The target is an acyl-CoA thioester hydrolase from Bacteroidota.

Target sequence: MATIHLQDFKFSIPLSIRWNDLDPLNHVNNVYYFEYFQMGRGYYMPTACPKWDWTKHMFVIAHIECDYFKELKLTAAKPTIKLRTSSLGEKSFEIEYLITSLDKENNEVIHAKGKSIQVLIDTTLGKSIEIPDWLREAIMDYEPAL

Starting minibinder: SLLSKEEEEYYRRIIRKILKNFKGDLLSEEEIEEIVDEMIEILKEEPLPQEPIAQILFNYLKEKFKNKN

Backbone model:
């Protein structure tokens, strides 16, 4: 199992788990983790890059995956989603996700790890473009582990 | 409806901005408002953050214009 470096994730937000997210065994249904990733990206992008504007800038998801380590319940203490950019390519970048909570001893428990590949799109031409310098520089400044 | 009046007006403003930024030169004002109305009906049943809204609109416009030169 690859080592997960929690300290590399400086961006996090509280995760809102709804009872409608639960499967019949009272665990978060696996498909809702991708909705949590999407919600996290919504806040992450303008935070990592203040010029990012969802009405002007867009990417498509070329790949997304989730590894599940421990069931997540509605009663989880301080459920949290963490995001970081783990790689910058020419036209694409990779985001890693962690979904965590706290155990009784206040230690972080990792419930899931995700990864997605975003490809930048020129919204007027409808085709992929190179990551512009303003976006690349902002992500590099925000993510010192790159 | 899961949208308040204020939320609906916010979404209408956002959708118009996206459409004008993506394909504003290729859409009449009537077409823009038709797309806005359709998207609002979707959001009334399930509100979405801006990323999936932009992706839905991008995919819609791409399909709409794929056979036009």
């Amino acid at each position: 199992m690859a080592t997960i470096h929690l300290q590399d994730f400086k961006f996090s937000i509280p995760l809102s788990i709804r009872w409608n997210d639960l499967d019949p065994l009272n665990h978060v249904n696996n498909v809702y983790y991708f909705e949590y990733f999407q919600m996290g990206r919504g806040y992450y992008m303008p935070t990592a890059c203040p010029k990012w504007d969802w009405t002007k800038h867009m990417f498509v998801i070329a790949h997304i995956e989730c590894d599940y380590f421990k069931e997540l319940k509605l009663t989880a203490a301080k459920p949290t989603i963490k995001l970081r950019t783990s790689s910058l390519g020419e036209k694409s970048f990779e985001i890693e996700y962690l979904i965590t909570s706290l155990d009784k001893e206040n230690n972080e428990v990792i419930h899931a790890k995700g990864k997605s590949i975003q490809v930048l799109i020129d919204t007027t031409l409808g085709k992929s473009i190179e990551i512009p310098d303003w976006l690349r520089e902002a992500i590099m400044d925000y993510e010192p582990a790159l | 409806s899961l949208l308040s009046k204020e939320e609906e007006e916010y979404y209408r403003r956002i959708i118009r901005k996206i459409l004008k930024n993506f394909k504003g030169d290729l859409l009449s004002e009537e077409e823009i408002e038709e797309i806005v109305d359709e998207m609002i009906e979707i959001l009334k049943e399930e509100p979405l953050p801006q990323e999936p809204i932009a992706q839905i609109l991008f995919n819609y416009l791409k399909e709409k214009f794929k056979n036009k030169n």

All structures and outcomes here are computed predictions, and none has been measured.

## Mutant 1: S4T + K62M

S4T + K62M ranks higher than the starting design. Binder position 4, in a loop, has no lasting target contact as serine or threonine. On helix 3, K62 has none either, but methionine rests against target G126. That added nonpolar contact may explain the gain, though the changes are not tested separately. Both are carried forward in the current lead.

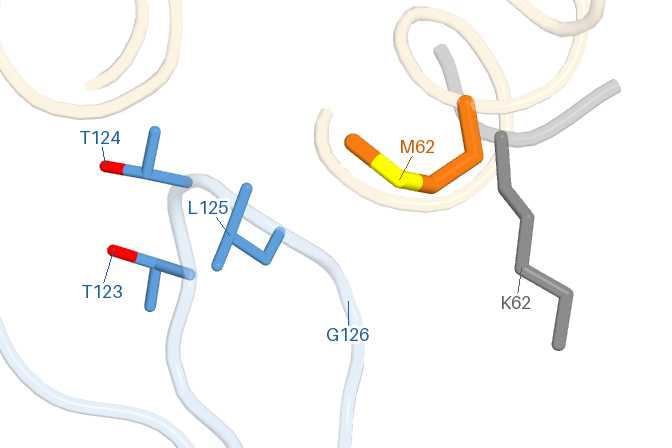
K62M near target T123, T124, L125 and G126, with the old side chain gray, the new one orange and target residues blue. Here and below, any dashes link polar atoms that lie close in one sampled model; the text counts only contacts that most of the models share.

## Mutant 2: K5P

K5P brings a large predicted loss and is dropped. Neither residue engages the target, so contacts do not explain it. Proline restricts the backbone and might disturb the start of binder helix 1.

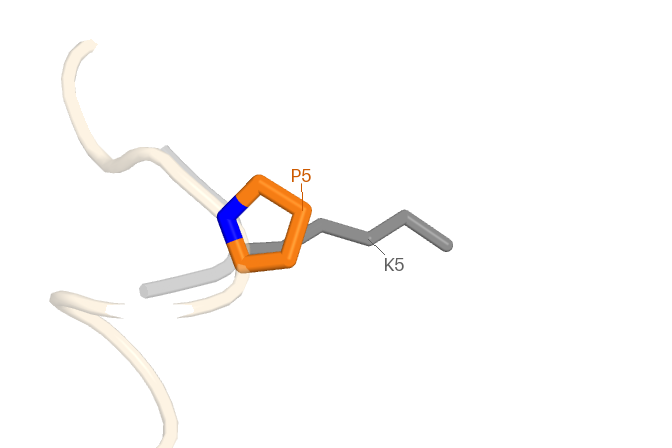
K5P, with no target residue near enough to draw.

## Mutant 3: Q50I + A54P + F58L

Q50I + A54P + F58L, all on helix 3, ranks far below the current lead. Isoleucine keeps the glutamine's contact with target W54, and proline sits against that ring where alanine only grazes it. Binder F58, however, spans target M58, I121, T123 and G126, while leucine reaches only M58.

Elsewhere, binder F22 leaves target K56 and binder K23 loses its hydrogen bond to the target T124 backbone, although binder E51 gains one to target Q38. Losing the broad aromatic ring is a plausible cause, as is putting proline in a helix.

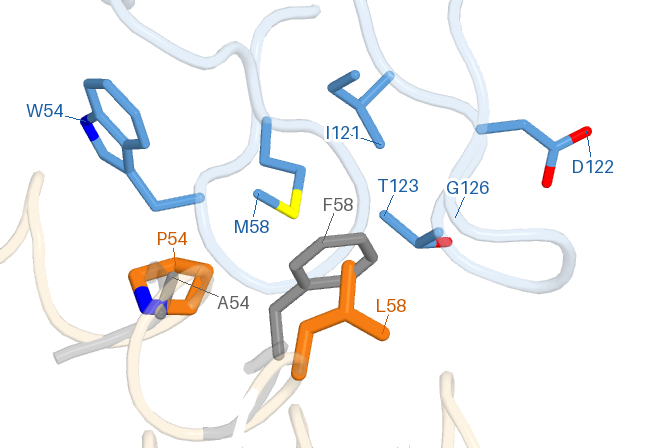
F58L and A54P with target W54, M58, I121, D122, T123 and G126.

## Mutant 4: F58N

With F58N alone, predicted affinity falls sharply. The binder can no longer be placed reliably on the target. A small polar amide is probably a poor substitute for a phenyl ring covering the nonpolar side chains of target M58 and I121.

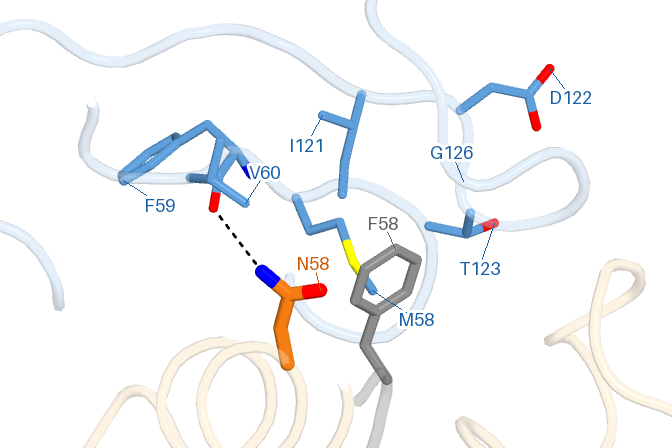
F58N with target M58, F59, V60, I121, D122, T123 and G126.

## Mutant 5: A54Q

A54Q underperforms badly in silico, so the current lead stands. The binder's alanine lightly brushes target W54 and M58, and with glutamine the binding mode becomes uncertain. The longer side chain may be hard to accommodate in this particular sequence, but there are no dependable contacts to show why.

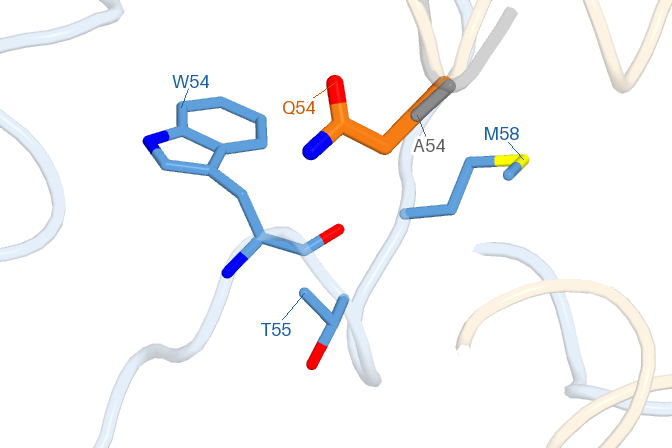
A54Q beside target W54, T55 and M58.

## Mutant 6: Q55I

Q55I is predicted to destabilize the complex strongly. Binder Q55, on helix 3, hydrogen-bonds to the target F59 backbone in the starting design, though in the current lead it only skims target M58, F59 and V60. Isoleucine leaves the docking unresolved. Its branched hydrocarbon may suit this strand's backbone less well than a flexible amide does.

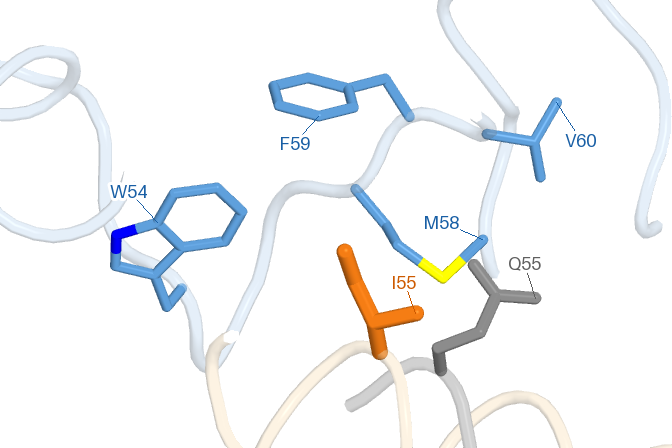
Q55I laid onto the earlier design's pose, with target M58, F59, V60 and W54.

## Mutant 7: N21A + F22W + P52A

N21A + F22W + P52A gives a large predicted loss, with no trustworthy arrangement of the complex. On binder helix 1, N21A removes an amide that hydrogen-bonds to both backbone and side chain of target T55, and F22W enlarges a ring lying against target K56 and T123. On helix 3, P52A replaces the residue touching target Q38. Any of these could contribute.

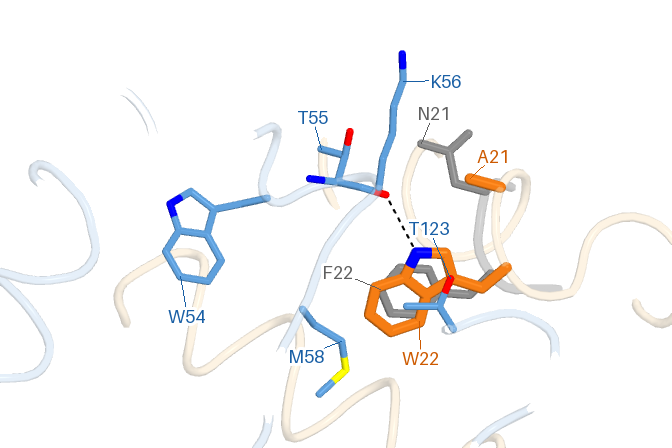
F22W and N21A with target W54, T55, K56, M58 and T123.

## Mutant 8: L2K + Q55D

Predicted affinity falls steeply with L2K + Q55D, and the binder's placement is uncertain. Binder L2 is a loop residue without a regular target partner, so suspicion rests on Q55D, which would bring a charge near target M58, F59 and V60. Like isoleucine, aspartate lacks glutamine's side-chain hydrogen-bond donor. That may be the common problem, although L2K cannot be excluded.

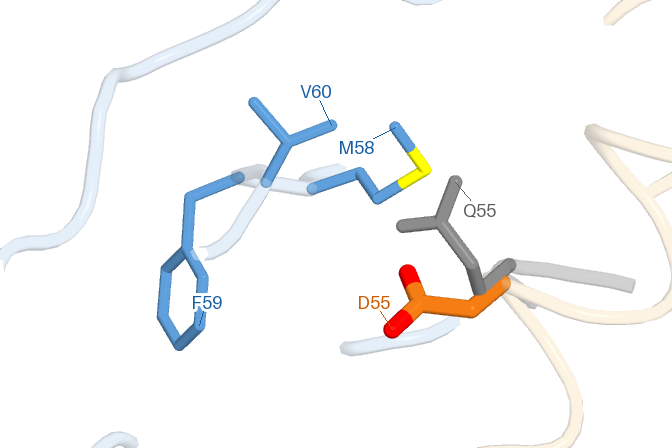
Q55D superposed on the earlier design's pose, with target M58, F59 and V60.

## Mutant 9: L26K + P52E + A54Q

L26K + P52E + A54Q outperforms the current lead in silico, and all three changes are kept. Where alanine made only glancing contact, binder Q54 now lies against target W54 and M58 and hydrogen-bonds to the backbone of target W54 and H57. Binder E52 touches target Q38 more lightly than proline did, and loop position 26 remains without a steady contact.

A54Q alone was a large predicted loss, so its effect depends on context. Removing the nearby proline may let helix 3 adjust to seat the glutamine, but P52E is not separated from L26K.

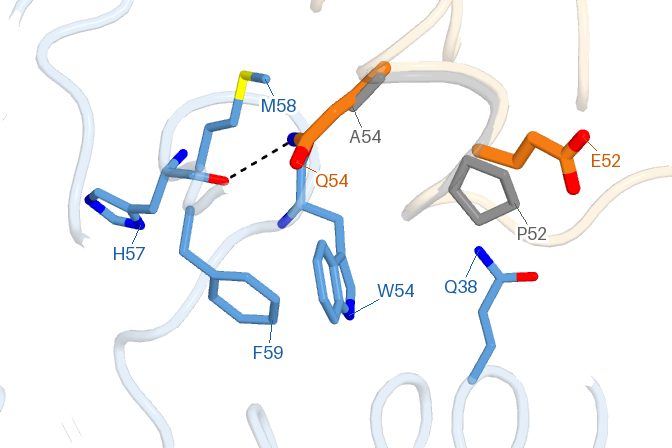
A54Q and P52E with target Q38, W54, H57, M58 and F59.

## Mutant 10: K17Q + I18V + P49L

K17Q + I18V + P49L ranks far lower than the current lead. Binder positions 17 and 18 still meet target T55, and leucine at loop position 49 reaches target M39 as well as the proline's partner, Q38. Binder E51 and E52 also settle against Q38. These added contacts do not explain the loss; a looser loop or poorer packing around the smaller valine might.

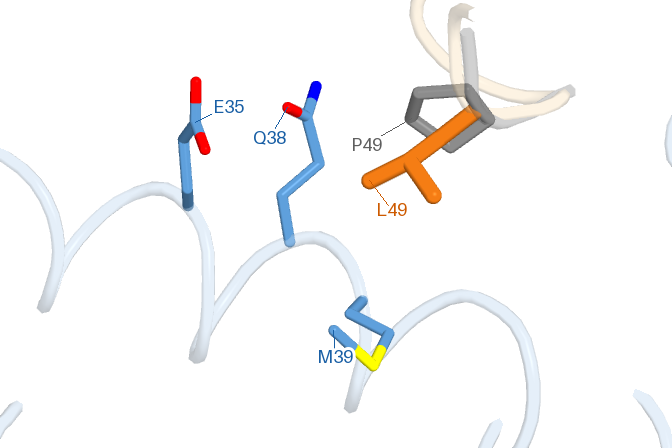
P49L near target E35, Q38 and M39.

## Mutant 11: Q54L

Q54L produces a large predicted loss. Leucine still contacts target W54 and M58, and binder M62 regains contact with target G126, but the hydrogen bonds to the backbone of target W54 and H57 are gone. Since leucine offers similar bulk, this single change suggests that the amide is what matters here.

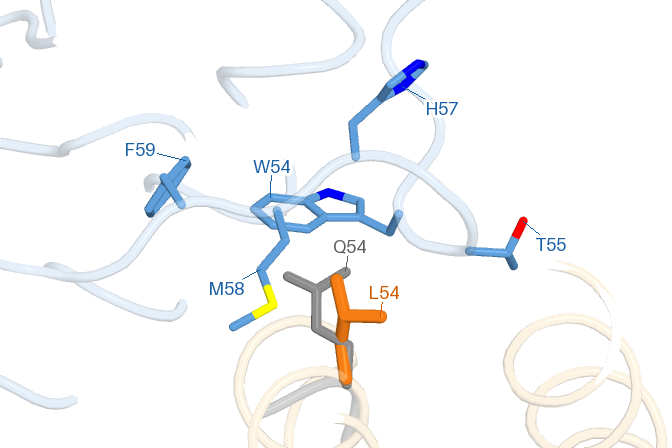
Q54L with target W54, T55, H57, M58 and F59.

## Mutant 12: K17Y + F22V

K17Y + F22V is predicted to destabilize the complex severely, and no clear binding mode emerges. In the current lead, binder K17 leans on target T55, while binder F22 covers target K56, M58 and T123. Valine is probably too short to replace that ring, and tyrosine may fit poorly beside T55. Their effects cannot be told apart.

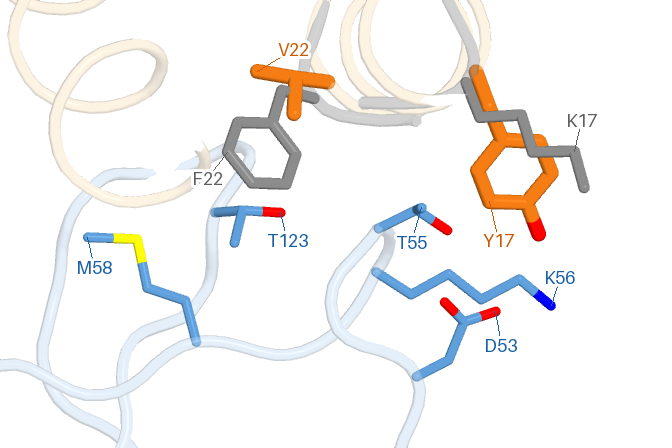
F22V and K17Y laid onto the earlier design's pose, with target D53, T55, K56, M58 and T123.

## Mutant 13: E51L + Q54F

E51L + Q54F underperforms by a wide margin in silico, leaving the interface undefined. Binder E51 normally forms a salt bridge with target R41 and lies along target W54 and F59. Leucine cannot pair with arginine, nor can phenylalanine make the backbone hydrogen bonds of binder Q54. Extra hydrophobic surface apparently does not make up for these polar interactions.

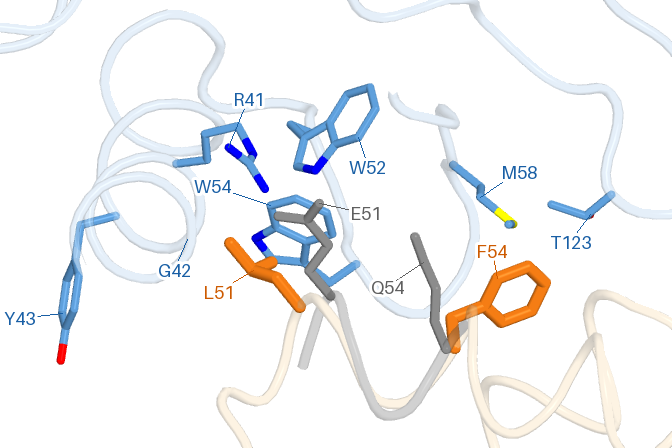
E51L and Q54F superposed on the earlier design's pose, with target R41, G42, Y43, W52, W54, M58 and T123.

## Mutant 14: I18S + K23S

For I18S + K23S, predicted affinity falls markedly, and the docking is unreliable. Binder I18 on helix 1 contacts target T55, and binder K23 in the following loop hydrogen-bonds to the target T124 backbone. Serine offers little nonpolar surface and much less reach, so either interaction may suffer.

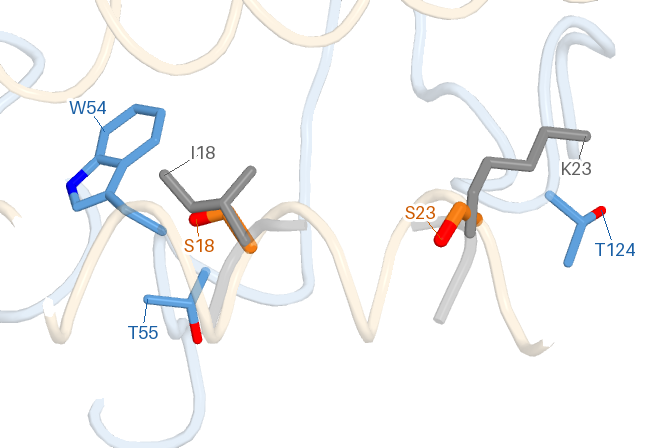
I18S and K23S with target W54, T55 and T124.

## Mutant 15: E6K + E52P + Q54M

E6K + E52P + Q54M ranks far lower, and the binder has no well-defined position. Binder E6 has no persistent target contact, and E52 only grazes target Q38. Methionine lacks the amide that ties binder Q54 to the target backbone, in line with the Q54L result. Restoring proline at 52 or reversing the charge at 6 may also contribute.

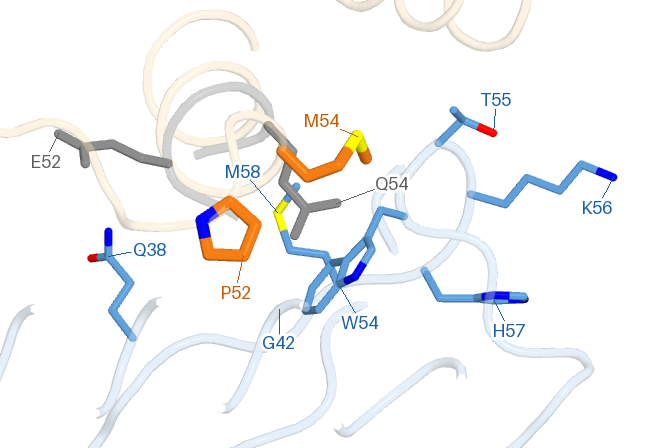
Q54M and E52P with target Q38, G42, W54, T55, K56, H57 and M58.

## Mutant 16: Q50L

Q50L gives a predicted gain and joins the current lead. Both glutamine and leucine at this helix 3 position lie against target W54, and a nonpolar side chain probably complements the indole ring better. Isoleucine made the same contact in mutant 3, but A54P and F58L obscure its own effect.

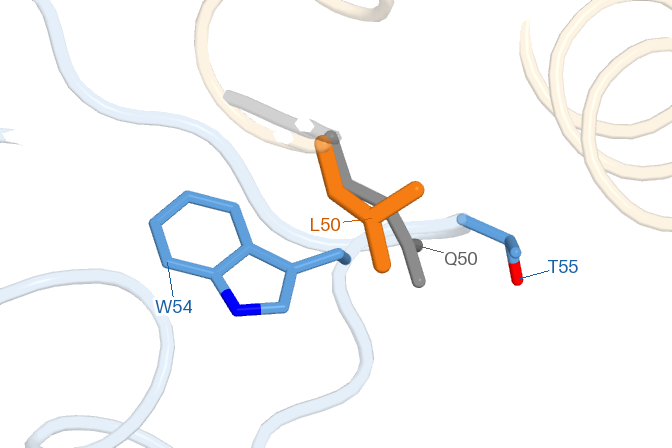
Q50L beside target W54 and T55.

## The final design

Mutant 16 is the best design overall and ranks far higher than the start. It carries S4T + L26K + Q50L + P52E + A54Q + K62M.

Final sequence: SLLTKEEEEYYRRIIRKILKNFKGDKLSEEEIEEIVDEMIEILKEEPLPLEEIQQILFNYLMEKFKNKN

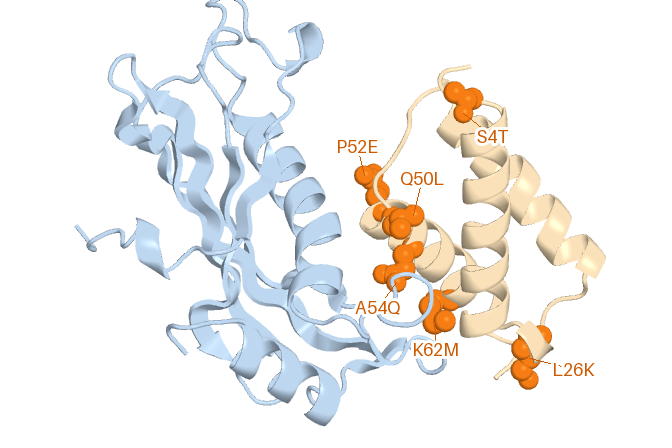
The whole final complex, with the target pale blue, the binder pale orange and side chains that differ from the start as orange spheres.

## What this target wants from a binder

The predictions favor a helix 3 that combines nonpolar packing with specific polar contacts. That means leucine at binder position 50 against target W54, and phenylalanine at 58 across target M58, I121, T123 and G126. Glutamine at 54 bonds to the backbone of target W54 and H57, but is favored only alongside P52E and L26K. Glutamate at 51 pairs with target R41, and glutamine at 55 is worth keeping despite its light contacts.

On helix 1 and the following loop, the favored designs retain binder I14, K17, I18 and the hydrogen-bonding N21 around target T55. They also keep the ring of binder F22 against target K56 and T123, and binder K23 bonded to the target T124 backbone. None of these is changed alone, so their individual importance is less certain.

The predictions argue against shrinking the ring at binder position 58 or replacing the amides at 54 and 55 with hydrophobic side chains. More tentatively, they discourage removing the salt bridge or adding prolines to helices. Extra contacts alone do not ensure a predicted gain: the favored binder offers nonpolar side chains to the target's nonpolar patches and hydrogen-bond partners to its exposed backbone.